# Shaping a nanobody against a Daphnia retrotransposon protein

A phenylalanine stands on one helix of the target, with a leucine and a valine close by, a lysine one turn before it and a glutamate one turn after. This mixture of oily and charged side chains belongs to a mostly helical site on a Retrotransposon Copia-like N-terminal domain-containing protein from Daphnia. The binder is a nanobody of 121 residues, numbered sequentially along its chain rather than by an antibody scheme. All structures and binding outcomes here are computer predictions, not measurements.

Target sequence, possibly one domain of the protein: MNSAHKDVSHIAKYDGANFSLWKLGLFVLLEQNDLIDVTTGVFTLPEQAGEEIDEDIEDGIEDWRRKDVRARGFILSTTELSQQRLLISCTTAHQMWRTLSAQHLEHAADNRLDVQARFYSY

Starting nanobody: QVQLVESGGGLVQAGGSLRLSCAASGFTFSLSIFWWYRQAPGKEREWVAAISALKGTTWYADSVKGRFTISRDNAKNTVYLQMNSLKPEDTAVYYCNVLPLISSDGDDEYWGQGTQVTVSA

This is the structural model for those sequences.
């Protein structure tokens, strides 16, 4: 059994209904592994400028790819299969995070509209 | 209810400094990720700085590195953006943005109303 599996064993897997608990566990894990920047979109894939290969840009691309692969791994290993189906077309960790959070935001907005109709003004 | 209130904007000459504040309430401040964004007239909103929840790790856009510093004061529930060596291209409305890691209603991100920064030549 590899150590990456044990690293995520304490994270409740996202099943579509436990977003807040999953988000907490995921982001603690992401911060411990220095993956907040690629996952939140602060660190984006560098692009080549001009036609020459720049060694500093190549190093940045490789660093981004390494972090992105790890972040996608943590997202996938902490989500149930039913939620992983939403991520099939995603190519980056940031896209995976936004896909799941956007789905949850729409679900939470639907619940808020029901509650808001009775008691709240937004 | 989550609230973010930015303040500290104003008019300043190039080369000057301003400190923006983002006063926050309605969530667990110490377990939250914060960003500063800015939007100049007619341009898309762009990211400026970020600070992580646990380690306090900071990130900056290339255009502000070495001039801007994001920080947080958990005792005052306030995030700061210290802006030094200001340039006219820093002119924008500055927004505070938060992702609380603990949320009872499952909301993801919240935004403030913004504070105007104007840097004159």

The phenylalanine is the target's Phe27. At the start, the nanobody's three binding loops all reach the site: CDR1 meets Phe27, Ile36 and Thr40, CDR2 gathers around Glu31, and CDR3 runs past Lys23, Leu24, Phe27 and Trp97. Each trial mutates the working design, meaning the best so far, and is compared with it. Mutations are always in the binder.

## Trial 1: Ala53Phe

Ala53Phe, in CDR2, gives a better predicted binder. The alanine contributes only a backbone hydrogen bond to the target's Glu31. Phenylalanine keeps that bond and lays its ring against Phe27, Val28 and Glu31, probably covering nonpolar surface that a methyl group cannot reach.

Elsewhere, the binder's Leu101 gains contact with the target's Lys23 and Leu24, while its Lys55 loses a hydrogen bond to the Glu31 backbone. Phe53 joins the working design.

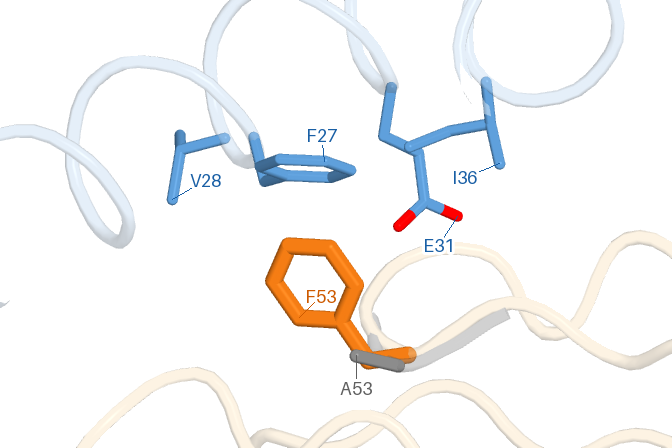
Ala53Phe beside the target's Phe27, Val28, Glu31 and Ile36, with the old side chain in gray, the new one in orange and target residues in blue. Only one of the repeated predictions is pictured each time, with dashes for its possible hydrogen bonds; a bond that most other predictions lack is treated as absent in the text.

## Trial 2: Leu99Glu and Ser104Gly

With Leu99Glu and Ser104Gly, both in CDR3, predicted affinity falls sharply. Leu99 rests against the target's Phe27 and Trp97, whereas glutamate leaves both rings and forms a salt bridge with Lys23. Ser104 only grazes the target's Ser20, and glycine makes no lasting contact. The nanobody shifts, and its Trp35 parts from the target's Thr40.

The likely explanation is that a salt bridge cannot repay the lost hydrophobic contact, although the two mutations are not tested separately. Neither is kept.

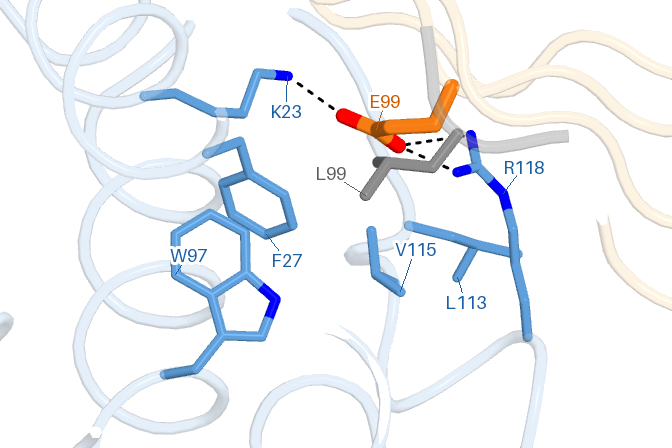
Leu99Glu, with the target's Lys23, Phe27 and Trp97 among the residues drawn.

## Trial 3: Ser103Gly

Ser103Gly leaves predicted affinity about the same. This CDR3 serine makes a backbone hydrogen bond to the target's Ser20, and glycine has no steady partner. The bond appears to be worth little, perhaps because water can readily replace it. The working design keeps serine.

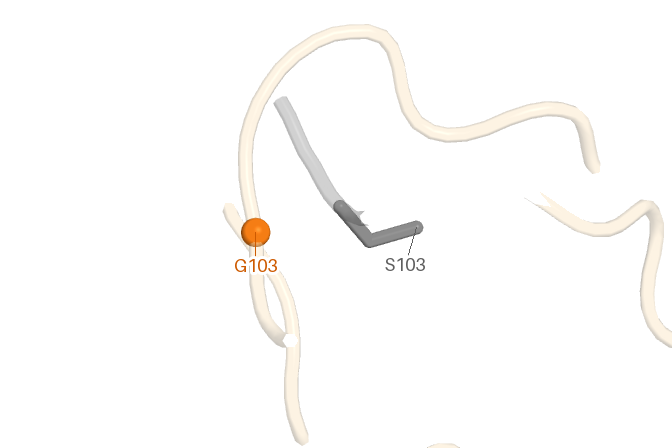
Ser103Gly, with no target residue near enough to be drawn.

## Trial 4: Ile33Arg

The Ile33Arg variant is a far poorer predicted binder. Ile33, in CDR1, sits against the target's Phe27 and Ile36. With arginine, the nanobody can no longer be placed reliably, so there are no new contacts to interpret. A long, charged side chain is presumably hard to accommodate between these hydrophobic neighbours. Isoleucine stays.

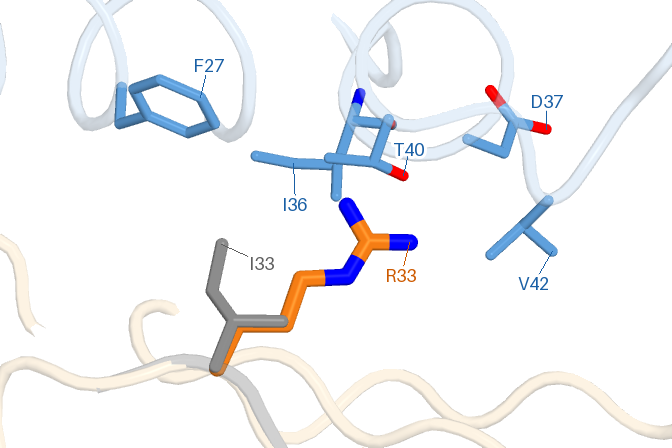
Ile33Arg, with the variant laid onto the earlier design's pose, near the target's Phe27, Ile36, Asp37, Thr40 and Val42.

## Trial 5: Asp108Glu

Asp108Glu makes little difference to predicted binding. In the working design, this CDR3 aspartate only brushes the target's Arg98. Glutamate carries the same charge on a longer arm and reaches Leu105, but the added contact brings no evident benefit. The mutation is not carried forward.

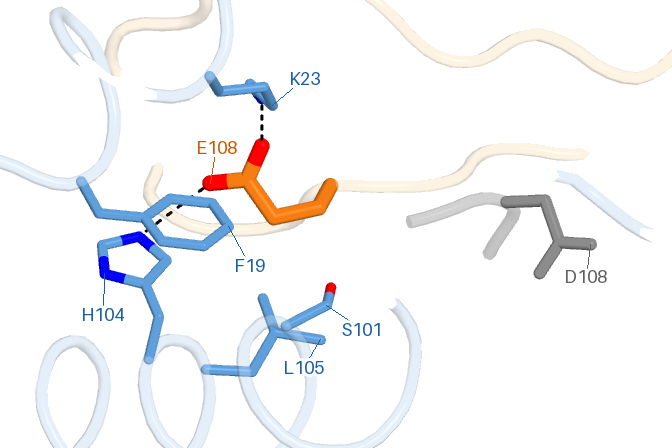
Asp108Glu, with the old binder laid onto the new pose, near the target's Phe19, Lys23, Ser101, His104 and Leu105.

## Trial 6: Ile33Gln and Phe53Trp

Combining Ile33Gln with Phe53Trp gives a nanobody predicted to bind much more weakly. Both original residues touch the target's Phe27, with Ile33 also meeting Ile36 and Phe53 meeting Val28 and Glu31. The variant has no dependable binding geometry.

Glutamine brings a polar amide to a hydrophobic spot, which recalls the arginine result, while tryptophan may be too large for its space. Either or both could be responsible, and both are discarded.

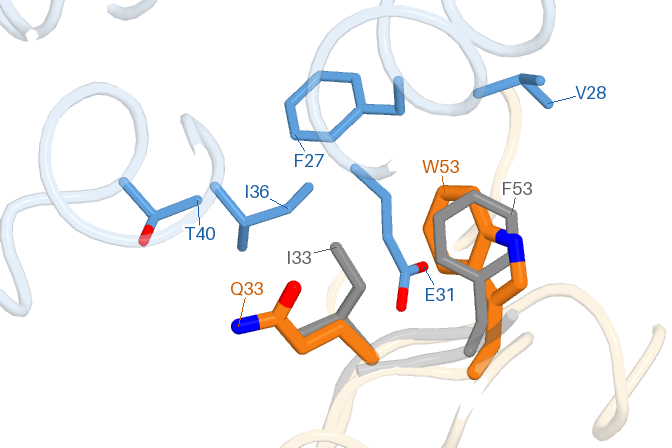
Phe53Trp and Ile33Gln, with the variant laid onto the earlier design's pose, near the target's Phe27, Val28, Glu31, Ile36 and Thr40.

## Trial 7: Phe53Ile

Predicted affinity drops steeply with Phe53Ile. The ring's contacts with the target's Phe27, Val28 and Glu31 give way to an uncertain placement of the whole nanobody.

Lost bulk alone cannot explain this, because the smaller alanine supports a defined interface. Isoleucine branches at its beta carbon, right beside the backbone, and may disturb the loop shape that allows hydrogen bonding to Glu31. Phe53 is retained.

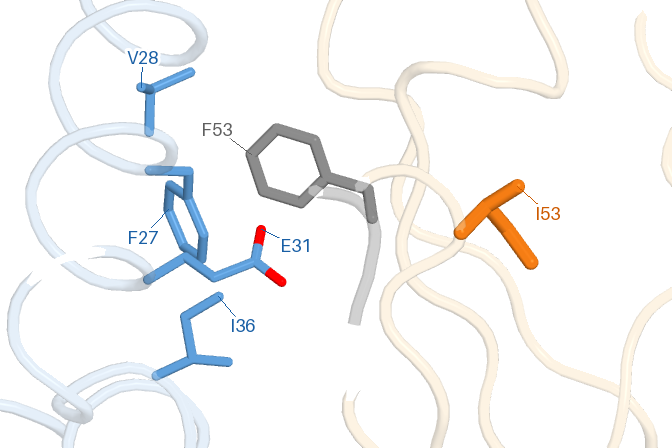
Phe53Ile with the target's Phe27, Val28, Glu31 and Ile36.

## Trial 8: Asp107Gly

The Asp107Gly variant is predicted to bind about as tightly as the working design. Asp107, in CDR3, forms a salt bridge with the target's Arg112 in the starting model, but by now it merely skims Leu105. Glycine makes a backbone hydrogen bond to Lys23, and the binder's neighbouring Gly106 gains one to the target's His104.

This stretch seems able to exchange contacts with little net effect. The working design is unchanged.

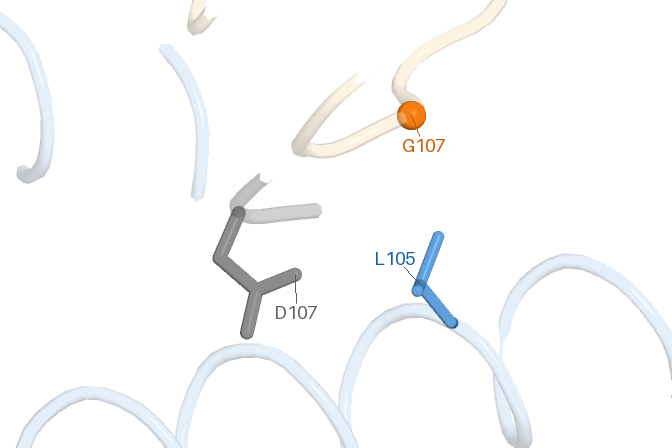
Asp107Gly, with the old binder laid onto the new pose, beside the target's Leu105.

## Trial 9: Leu54Ile

Leu54Ile yields a poorer predicted binder. Both residues lie against the target's Val28 and Glu31, and both make a backbone hydrogen bond to Glu31, so the contacts do not explain the loss. As at the adjacent position in CDR2, branching near the backbone may fit less comfortably. Leucine remains.

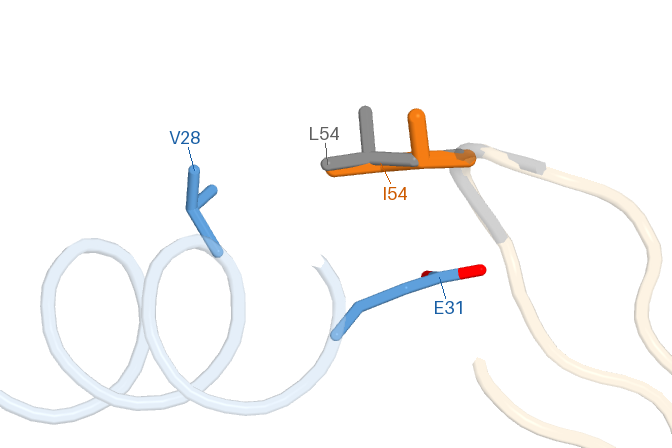
Leu54Ile beside the target's Val28 and Glu31.

## Trial 10: Leu99Ile

After Leu99Ile, the nanobody is predicted to bind far more weakly. Leucine reaches the target's Phe27 and Trp97, but isoleucine loses both and makes only a glancing contact with Lys23. The binder's Phe53 also stops resting against Glu31.

The two side chains are isomers and similarly hydrophobic, so the difference probably lies in shape: leucine carries its bulk farther out, where it can meet the aromatic rings. The mutation is dropped.

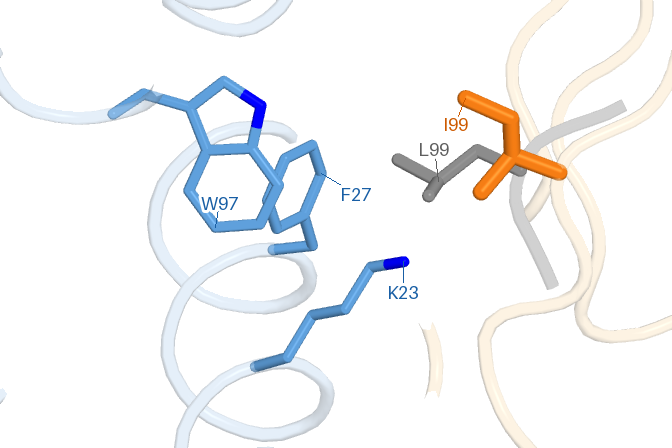
Leu99Ile with the target's Lys23, Phe27 and Trp97.

## Trial 11: Leu101Ile and Gly106Asp

Leu101Ile and Gly106Asp, both in CDR3, together make a much poorer predicted binder. Leu101 touches the target's Lys23, Leu24 and Phe27, and isoleucine gives up Lys23. Position 106 stays marginal, near Lys23 and Leu105 as glycine and near His104 and Leu105 as aspartate. The binder's Leu99 also loses Trp97.

Either the new branching or the loss of a flexible glycine could reshape the loop, and this trial cannot distinguish them. Neither mutation is adopted.

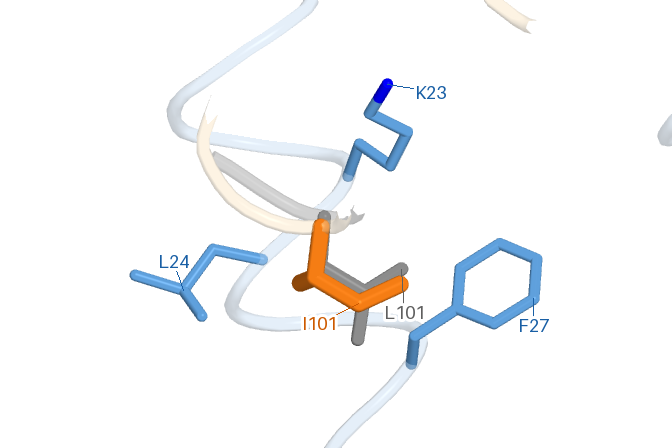
Leu101Ile with the target's Lys23, Leu24 and Phe27.

## Trial 12: Ser52Tyr

Ser52Tyr causes a large fall in predicted affinity. Ser52, in CDR2, hydrogen bonds to the target's Glu31, and the tyrosine variant finds no convincing position on the target. Tyrosine also has a hydroxyl, but holds it at the far end of a ring, probably overshooting the glutamate and crowding the loop. Serine is kept.

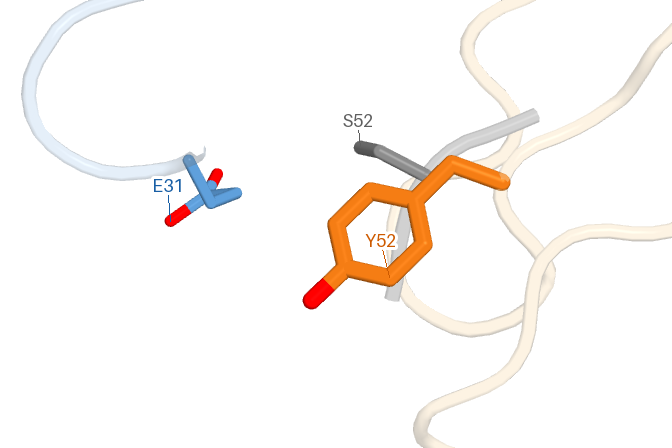
Ser52Tyr beside the target's Glu31.

## Trial 13: Trp35Phe

With Trp35Phe, predicted affinity rises. The tryptophan, at the end of CDR1, contacts the target's Thr40. Phenylalanine preserves that contact and adds Val42, in a target loop. The smaller ring may settle more closely against these short side chains, so greater bulk need not mean a better fit. Phe35 joins Phe53 in the working design.

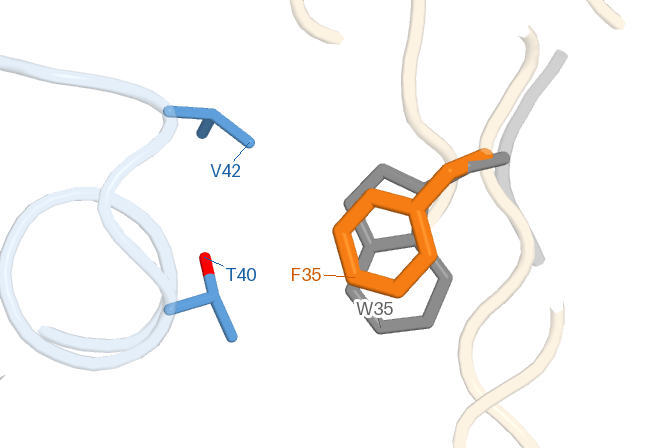
Trp35Phe beside the target's Thr40 and Val42.

## Trial 14: Leu99Trp and Ile102Val

The variant carrying Leu99Trp and Ile102Val in CDR3 is predicted to bind more tightly. Tryptophan keeps leucine's contacts with the target's Phe27 and Trp97 and extends to Thr40 and Arg98. Val102 settles against Leu24, which Ile102 only brushes in the working design.

A broad ring at position 99 plausibly fills the space from which glutamate and isoleucine withdraw. Valine may contribute too, however, and the gain belongs to the pair. Both enter the working design.

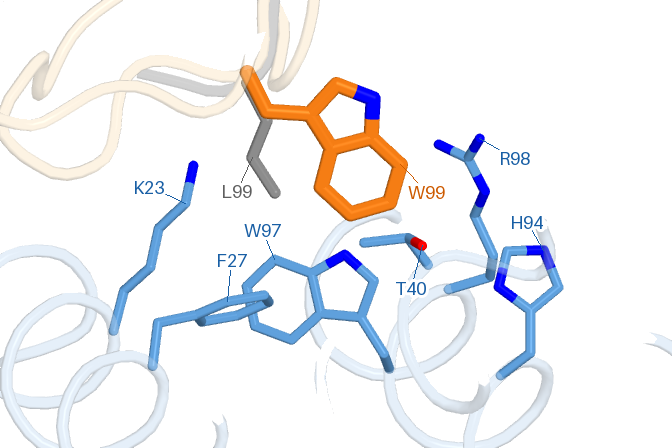
Leu99Trp with the target's Lys23, Phe27, Thr40, His94, Trp97 and Arg98.

## Trial 15: Phe53Leu

Phe53Leu lowers predicted affinity. Leucine still touches the target's Glu31 and picks up Ile36, but it loses Phe27, Val28 and the backbone hydrogen bond to Glu31. Taken with the alanine and isoleucine results, this suggests that the flat phenyl ring covers the helix in a way these aliphatic side chains cannot. Phenylalanine stays.

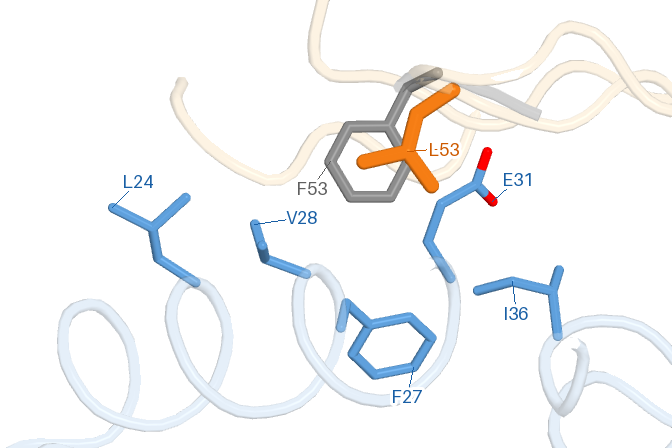
Phe53Leu with the target's Leu24, Phe27, Val28, Glu31 and Ile36.

## Trial 16: Ser103Asn

Predicted binding is essentially unchanged by Ser103Asn. The serine now lies only loosely beside the target's Ser20, and asparagine makes no consistent contact. As with glycine, the result suggests that this position contributes little. The mutation is not kept.

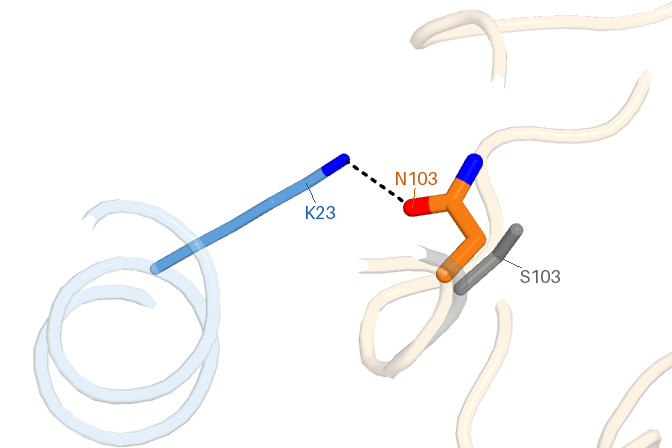
Ser103Asn near the target's Lys23.

## The resulting design

The best design overall is the one from trial 14, carrying Trp35Phe, Ala53Phe, Leu99Trp and Ile102Val. It is a far better predicted binder than the starting nanobody, and its interface is modelled with confidence.

Final nanobody: QVQLVESGGGLVQAGGSLRLSCAASGFTFSLSIFFWYRQAPGKEREWVAAISFLKGTTWYADSVKGRFTISRDNAKNTVYLQMNSLKPEDTAVYYCNVWPLVSSDGDDEYWGQGTQVTVSA

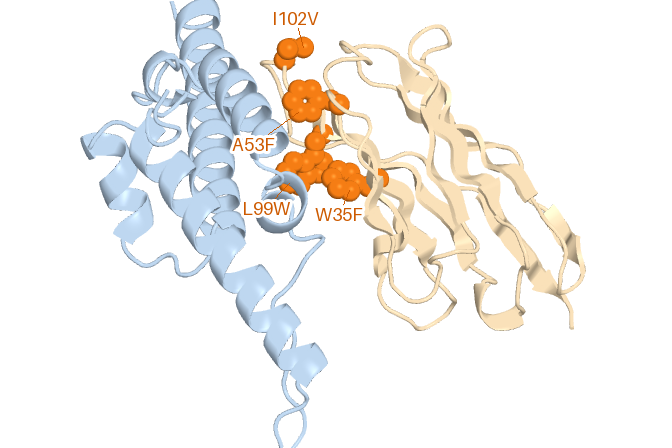
The whole final complex, with the target in pale blue, the binder in pale orange and side chains that differ from the start as orange spheres.

## What this target wants from a binder

The predictions favor surrounding the target's Phe27 with well-fitted hydrophobic side chains: isoleucine at binder position 33, phenylalanine at 53, leucine at 101 and a large residue at 99, where tryptophan also reaches Trp97. That tryptophan is supported in combination with Val102, which meets Leu24. Beside the target's Thr40 and Val42, phenylalanine is preferred to tryptophan at position 35.

The target's Glu31 appears to be the polar anchor. The favored arrangement has a small hydrogen-bonding serine at binder position 52, leucine at 54, and backbone hydrogen bonds from residues 53 to 55, with Lys55 also pairing with the target's Asp34. Binder positions 103, 107 and 108 tolerate the changes tried and offer no predicted gain.

The predictions argue against charged or polar residues at 33 and 99, though only Ile33Arg is tested alone, and against a bulky ring at 52. They also disfavor isoleucine at 53, 54 and 99, and possibly at 101. At these positions, the shape of a side chain seems to matter as much as its hydrophobicity.